The target is ADP-ribosylation factor from Rhabditida, and the binder is a 67-residue minibinder.

Target: MGLTISNLFGRLFGKKQVRILMVGLDAAGKTTILYKLKLGEIVTTIPTIGFNVETVEYKNISFTVWDVGGQDKIRPLWRHYFQNTQGLIFVVDSNDRERVDESREELHKMLNEDELRDATLLVFANKQDLPNAMSAAELTDKLGLHNLRSRQWYIQATCATQGNGLYEGLDWLSNQLSKS

Starting design: GKEELEERFIELAKEFMRADEEYFTYSVEARRRGATRRDRRRLRRMRRRKERIKREMKEVWRELEAL

Folding the sequences together gives this model.
Amino acid sequence: MGLTISNLFGRLFGKKQVRILMVGLDAAGKTTILYKLKLGEIVTTIPTIGFNVETVEYKNISFTVWDVGGQDKIRPLWRHYFQNTQGLIFVVDSNDRERVDESREELHKMLNEDELRDATLLVFANKQDLPNAMSAAELTDKLGLHNLRSRQWYIQATCATQGNGLYEGLDWLSNQLSKS
Amino acid sequence: GKEELEERFIELAKEFMRADEEYFTYSVEARRRGATRRDRRRLRRMRRRKERIKREMKEVWRELEAL
């Protein structure tokens, strides 16, 4: 791990601006991942109890993070973030077998949004350090990723608390976004 | 009423998102040209507007919780 994650994003500096959304069920590890990117100050943009939108901005790149599921009254706001989104990161807790079907449902609901039809998908299969975690292969099946025939996608096993897998996943994502 | 406060919160959130997008877009462009003193003043004003909207959202949310 000699290279920093921020160096990967140099591939994108030639673009006007890049928006990346990072979503998943609560407790999947999204905030830990955002912290590990070391790209700057994390700012809460919508201050509600039980649902926060967090953003970090690095050069011409914006990462915006929130929990999927929850209050239906907030869902219409999500559409604002879908516009001009180039990358979608979906974070799943690999050890949470009880909610994997819910994660699949929320993932496919997002992918069906017209504004996201061209977004590149990276799935972080997080918490892989846990002994009973679903493998990336098992999650590929359970999340229905093989059904995404017209979308660029990739699944990466991660342990966000140790930083494992983050560079590899973001290497793939930044490379894909640099080509579009 | 509760419905009016919820509508107010949603409108403030939309206003914030627009201000945030304007801020981000402008900051990227200014950085690329070499931000001037005038650019930095404008960015400070835009940041203050974003913070005002966030404070209003927190106030409306507190009122909603009291109902």

Every structure and effect described here is computed: effects come from how a structure prediction model scores the interface, and no experiment has confirmed any of them.

**Variant 1: K58H**

Q: The starting design is the first best design so far. On helix 2 of the binder, take K to H at position 58. Does the edit help?

A: The edit is computed to be unfavorable, so the starting design stands. K58 lies against the target's P47. With H58 the model settles on no trustworthy placement, so there are no new contacts to compare. Histidine is shorter than lysine and mostly uncharged, which may suit this spot less well, but the contacts cannot show it.

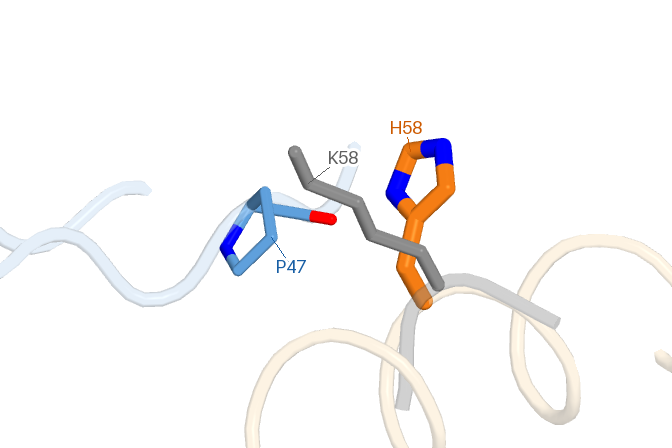
K to H at position 58 near the target's P47, with the old side chain in gray, the new one in orange and the target's residues in blue. The close-ups each come from a single predicted structure, whose polar contacts are dashed; the description keeps to bonds found in a majority of the models.

**Variant 2: K14F and W61F**

Q: Two edits come together: K to F at position 14 on helix 1, and W to F at position 61 on helix 2. What do two phenylalanines do?

A: This variant is less likely to bind, by the model, and neither edit is kept. K14 only grazes the target's L77, while W61 rests on the target's T48 and I49. The variant has no reliable predicted pose, so the contacts do not explain the loss, and neither edit can be singled out for it.

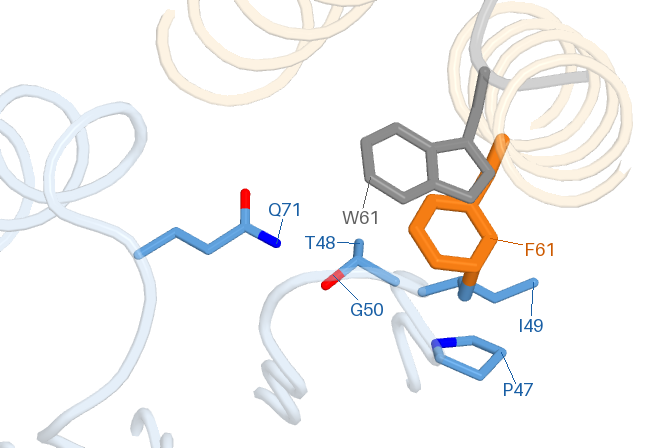
W to F at position 61, with the target's P47, T48, I49, G50 and Q71.

**Variant 3: R31W**

Q: On helix 1, take R to W at position 31. Is a large aromatic ring better here than a charged chain?

A: Yes, the predicted effect is positive, and W31 is carried forward. R31 hydrogen-bonds to the backbone of the target's K59. W31 gives that up and instead lies against the target's F13, K59 and N60. The broad ring probably gains more from this wider contact than the single hydrogen bond gave.

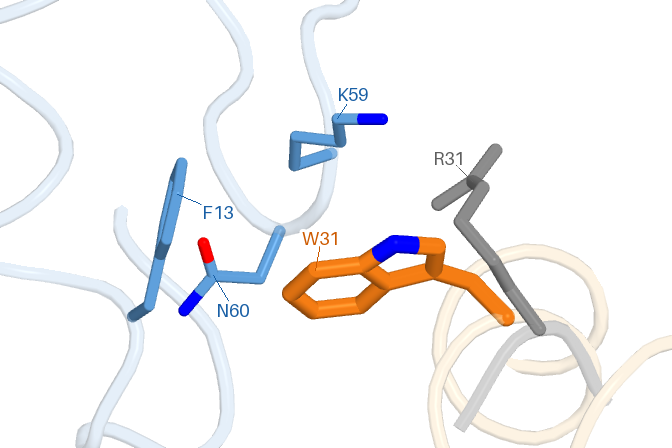
R to W at position 31, with the target's F13, K59 and N60.

**Variant 4: F16I and W61S**

Q: Now two aromatic residues go: F to I at position 16 on helix 1, and W to S at position 61 on helix 2. Can the interface spare them?

A: The pair is computed to be favorable, and both edits join the best design so far. I16 still touches the target's T45, as F16 did. S61 has only a slight contact with the target's T48, where W61 covered T48 and I49. Elsewhere, the binder's Y23 now meets the target's E57, and D20 no longer sits near that like charge. Easing this repulsion may help, but the variant does not show which edit matters.

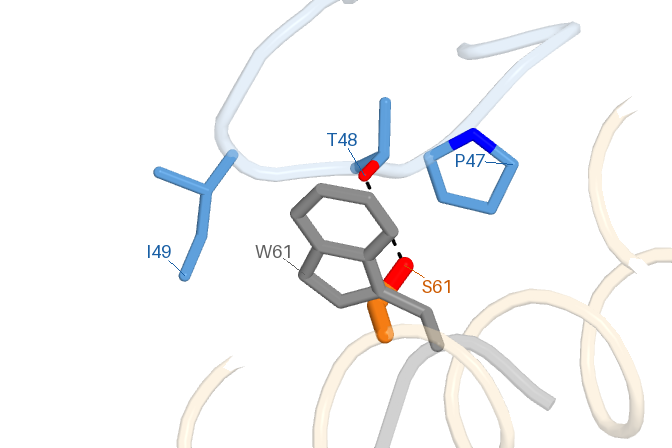
W to S at position 61, with the target's P47, T48 and I49.

**Variant 5: M17W and F24Y**

Q: Both edits are on helix 1: M to W at position 17, and F to Y at position 24. What might a larger ring and an added hydroxyl bring?

A: Together they are more likely to bind, by the model, and both are carried forward. M17 touches the target's L77, H80 and Y81; W17 keeps H80 and Y81. Y24 holds most of F24's contacts, adds the target's R19, and hydrogen-bonds to the backbone of V18 and N60. The binder's F9 and A13 also reach the target's F51, and D20 hydrogen-bonds to Y81, while T25 and K54 lose contacts. The tyrosine's polar group plausibly helps, since a phenylalanine cannot form those bonds, but the two edits are not separated.

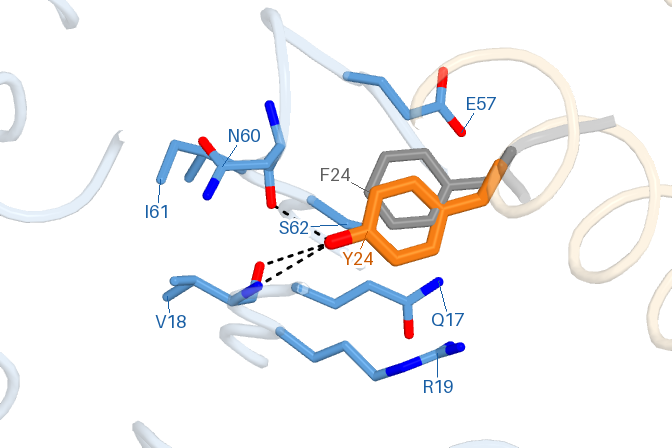
F to Y at position 24, with the target's Q17, V18, R19, E57, N60, I61 and S62.

**Variant 6: E6R and R32Q**

Q: Two charged positions on helix 1 change: E to R at position 6, and R to Q at position 32. How does the interface respond?

A: The predicted effect is strongly negative, and the best design so far is unchanged. E6 forms a salt bridge with the target's K73, whereas R6 puts a like charge beside it. R32 hydrogen-bonds to the backbone of the target's F13 and K15; Q32 only skims K15 and K16. Swapping attraction for repulsion at K73 is a likely cause, though the loss at position 32 may contribute.

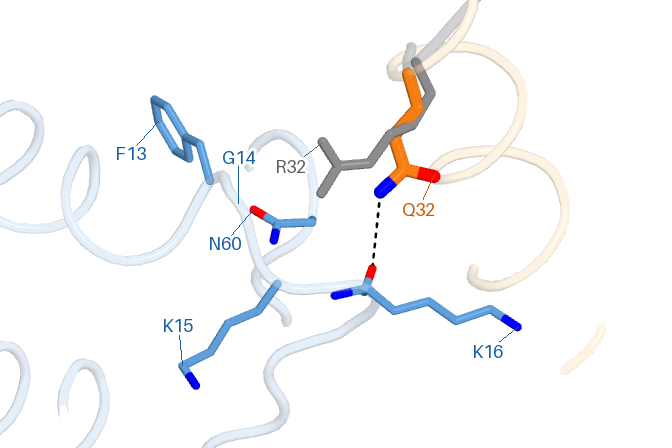
R to Q at position 32, with the target's F13, G14, K15, K16 and N60.

**Variant 7: D20Y and R32L**

Q: Again on helix 1, take D to Y at position 20 and R to L at position 32. Can uncharged side chains replace these two?

A: The variant is computed to be highly unfavorable and is dropped. D20 hydrogen-bonds to the target's Y81 and lies against it, and R32 holds the backbone of F13 and K15. The model offers no dependable pose for the variant. Leucine cannot hydrogen-bond through its side chain, so losing R32's bonds may matter, but the two edits stay entangled.

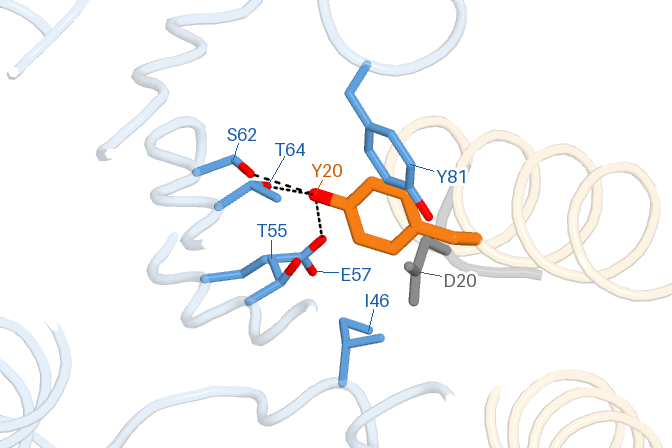
D to Y at position 20, with the target's I46, T55, E57, S62, T64 and Y81.

**Variant 8: F9L and Y24F**

Q: On helix 1, F becomes L at position 9, and Y returns to F at position 24. Are the two aromatic positions this flexible?

A: By the model this variant is less likely to bind, and it is not kept. F9 covers the target's I49 and F51, but L9 has no lasting contact. F24 keeps the packing of Y24 and touches I61, yet loses the hydrogen bonds to the backbone of V18 and N60. Both losses fit the result, and this pair cannot weigh them.

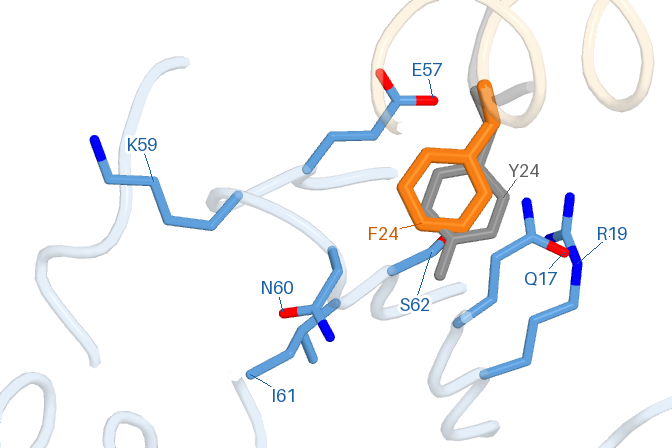
Y to F at position 24, with the target's Q17, R19, E57, K59, N60, I61 and S62.

**Variant 9: F9L and A13P**

Q: Keep Y24, and on helix 1 take F to L at position 9 and A to P at position 13. What happens?

A: The predicted effect is negative, and large; neither edit is adopted. F9 meets the target's I49 and F51, and A13 meets F51 and L77. No credible pose emerges for the variant, so its contacts cannot be read. Proline tends to disrupt a helix, a likely part of the trouble.

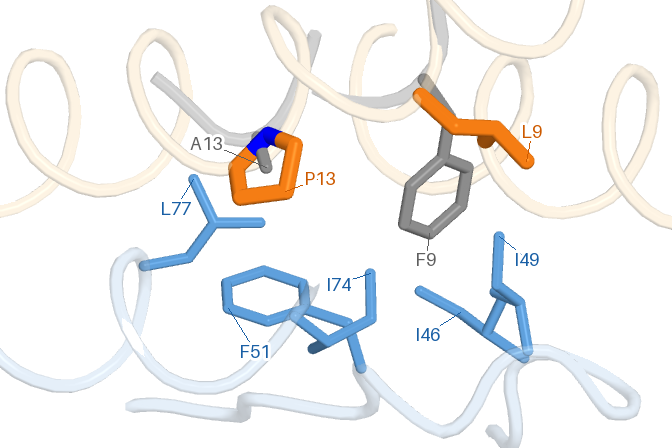
F to L at position 9 and A to P at position 13, with the variant laid onto the earlier design's pose, and the target's I46, I49, F51, I74 and L77.

**Variant 10: Y24F and E63L**

Q: Take Y to F at position 24 on helix 1, and E to L at position 63 on helix 2. Does this pairing fare any better?

A: No, it is computed to be unfavorable, and the best design so far stays. F24 again loses the hydrogen bonds to the backbone of V18 and N60. Position 63 has no steady target contact with either residue. T25, V28 and K54 gain contacts, while F9 and A13 leave the target's F51 and D20 loses its bond to Y81. The missing hydroxyl is the likelier cause, though E63L is not excluded.

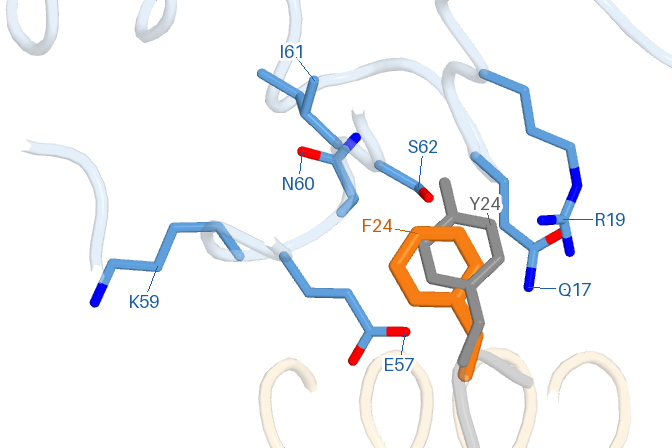
Y to F at position 24, with the target's Q17, R19, E57, K59, N60, I61 and S62.

**Variant 11: F9L**

Q: Now F to L at position 9 on helix 1 is tried alone. Is leucine an adequate stand-in?

A: The predicted effect is negative, and here it belongs to this edit alone. F9 lies on the target's I49 and F51; L9 shifts to I74, and the binder's A13 also loses F51. Leucine is greasy too, so the aromatic ring's size and shape seem to matter. F9 stays.

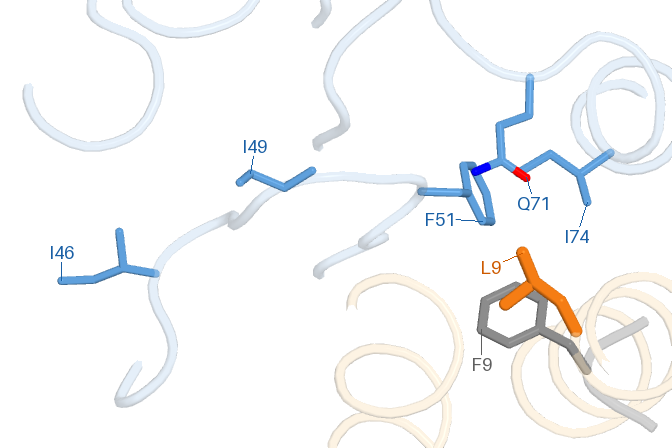
F to L at position 9, with the target's I46, I49, F51, Q71 and I74.

**Variant 12: A13P and Y24F**

Q: On helix 1, combine A to P at position 13 with Y to F at position 24. Which contacts survive?

A: Many do, but the variant is still less likely to bind, by the model, and is set aside. P13 touches the target's F51 and L77, just as A13 did. F24 lacks Y24's hydrogen bonds to the backbone, E6 loses its salt bridge with K73, and D20 sits near the like charge of E57. These polar losses probably outweigh the packing that remains, but they cannot be assigned to one edit.

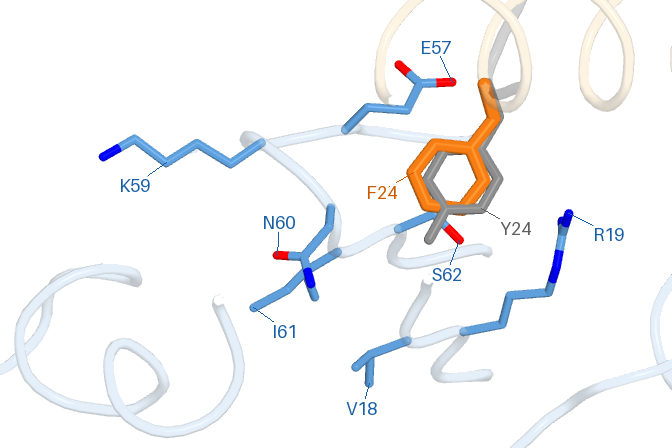
Y to F at position 24, with the target's V18, R19, E57, K59, N60, I61 and S62.

**Variant 13: T25S and K58R**

Q: Two conservative edits: T to S at position 25 on helix 1, and K to R at position 58 on helix 2. Do they register?

A: Hardly: the predicted effect is neutral, and the best design so far is retained. S25 skims the target's Q17 as T25 did, and R58 touches T45 more lightly than K58. Each edit preserves the chemical character of its position, which fits the small effect.

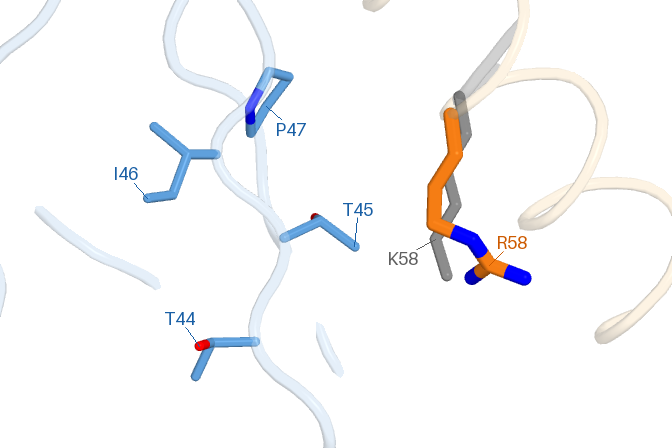
K to R at position 58, with the target's T44, T45, I46 and P47.

**Variant 14: E6S**

Q: On helix 1, take E to S at position 6, alone. How much rests on this one acid?

A: A great deal: the edit is computed to be highly unfavorable, and E6 is kept. E6 packs against the target's K73 and forms a salt bridge with it, while S6 has no steady contact. Serine carries no charge to pair with the lysine, the likeliest reason. Contacts from F9, D20 and K54 weaken too.

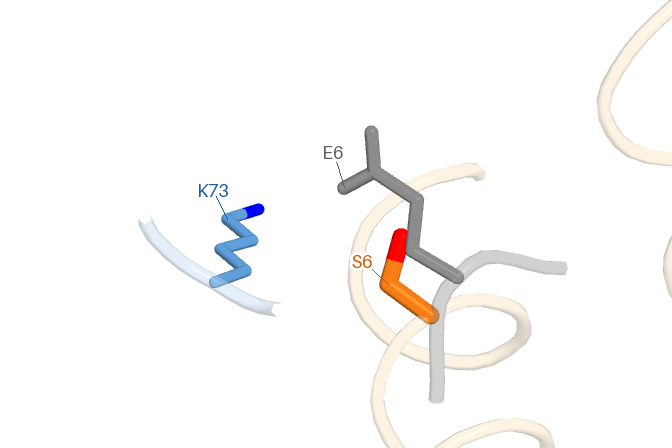
E to S at position 6, with the target's K73.

**Variant 15: L64I**

Q: On helix 2, take L to I at position 64. Does changing the shape of a greasy side chain matter?

A: The model sees practically no difference, so L64 remains. L64 grazes the target's I49, and I64 rests on it more firmly. K54 and S61 also gain contacts, with E54 and T48. The contacts alone do not explain why these gains bring no predicted benefit.

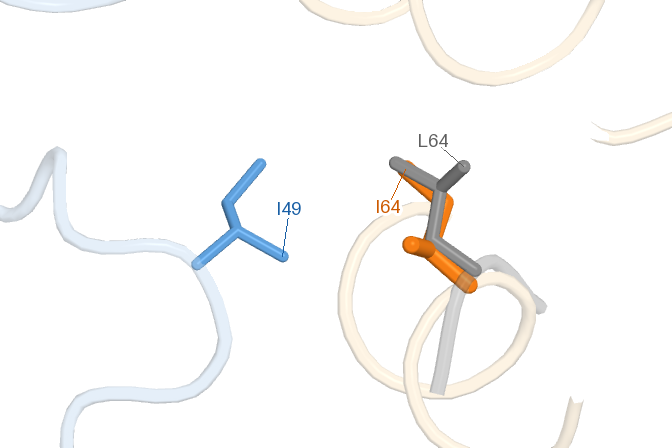
L to I at position 64, with the target's I49.

**Variant 16: A13P**

Q: Take A to P at position 13 on helix 1, this time alone. Is proline itself tolerated?

A: It is far less likely to bind, by the model, and A13 stays. A13 touches the target's F51 and L77, but P13 yields no pose worth trusting. Proline lacks the backbone hydrogen that helices use for bonding, so a disturbed helix is a reasonable inference. Why the combination with Y24F looked less damaging is unclear.

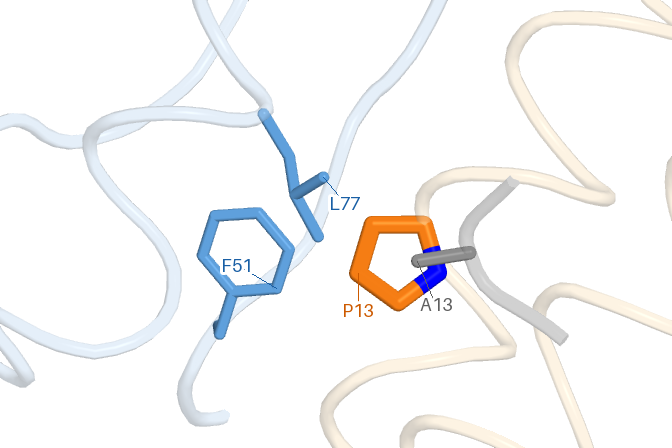
A to P at position 13, with the target's F51 and L77.

**Variant 17: W31Y and R32P**

Q: Neighbors on helix 1 change together: W to Y at position 31, and R to P at position 32. What becomes of this end of the interface?

A: The predicted effect is negative by a wide margin, and neither edit is kept. W31 covers the target's F13, K59 and N60, but Y31 touches only K59. R32 loses its hydrogen bonds to the backbone of F13 and K15, and P32 has no steady contact. Proline in a helix probably adds to the damage, though the shares cannot be divided.

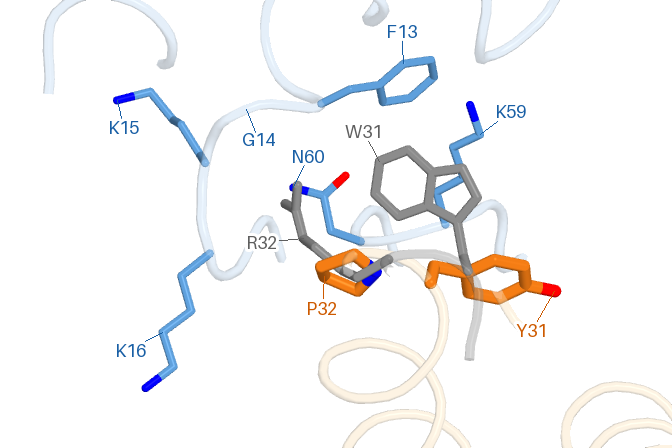
W to Y at position 31 and R to P at position 32, with the target's F13, G14, K15, K16, K59 and N60.

**What this target wants from a binder**

The overall best is the design reached with variant 5. It carries F16I, M17W, F24Y, R31W and W61S, and is predicted to be far better than the start.

Final design: GKEELEERFIELAKEIWRADEEYYTYSVEAWRRGATRRDRRRLRRMRRRKERIKREMKEVSRELEAL

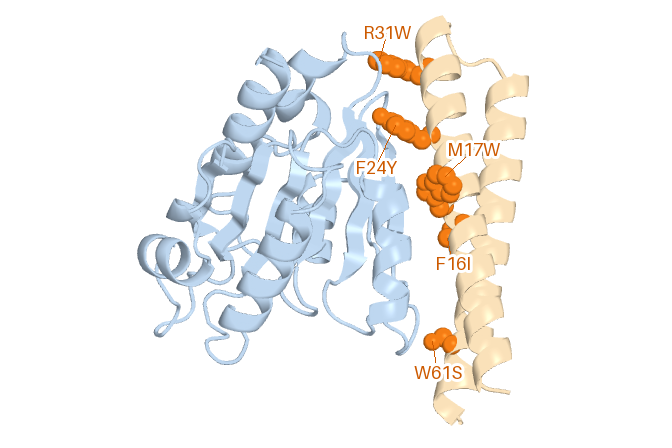
The whole final complex, with the target in pale blue, the binder in pale orange, and the side chains that differ from the start as orange spheres.

The predictions favor a binder whose helix 1 carries most of the interface. Position 6 needs an acid to pair with the target's K73; losing it alone is very costly. Position 9 favors phenylalanine against I49 and F51, with leucine a poorer fit. Position 13 suits a small alanine beside F51 and L77, and proline should be avoided there.

Position 31 favors a broad tryptophan over F13, K59 and N60. Position 24 appears to want tyrosine, which combines packing with hydrogen bonds to the backbone of V18 and N60, but it was never tested alone. The same caution applies to W17 against H80 and Y81, and to R32, whose bonds to the backbone of F13 and K15 vanish or weaken in variants that all fare far worse.

Helix 2 looks more forgiving. Serine at position 61 is acceptable in the best design, and L64I changes little. Position 58 accepts arginine alongside T25S, while histidine fared worse in the starting design. Above all, the predictions advise against removing the acid facing K73, placing a positive charge there, or putting proline within helix 1.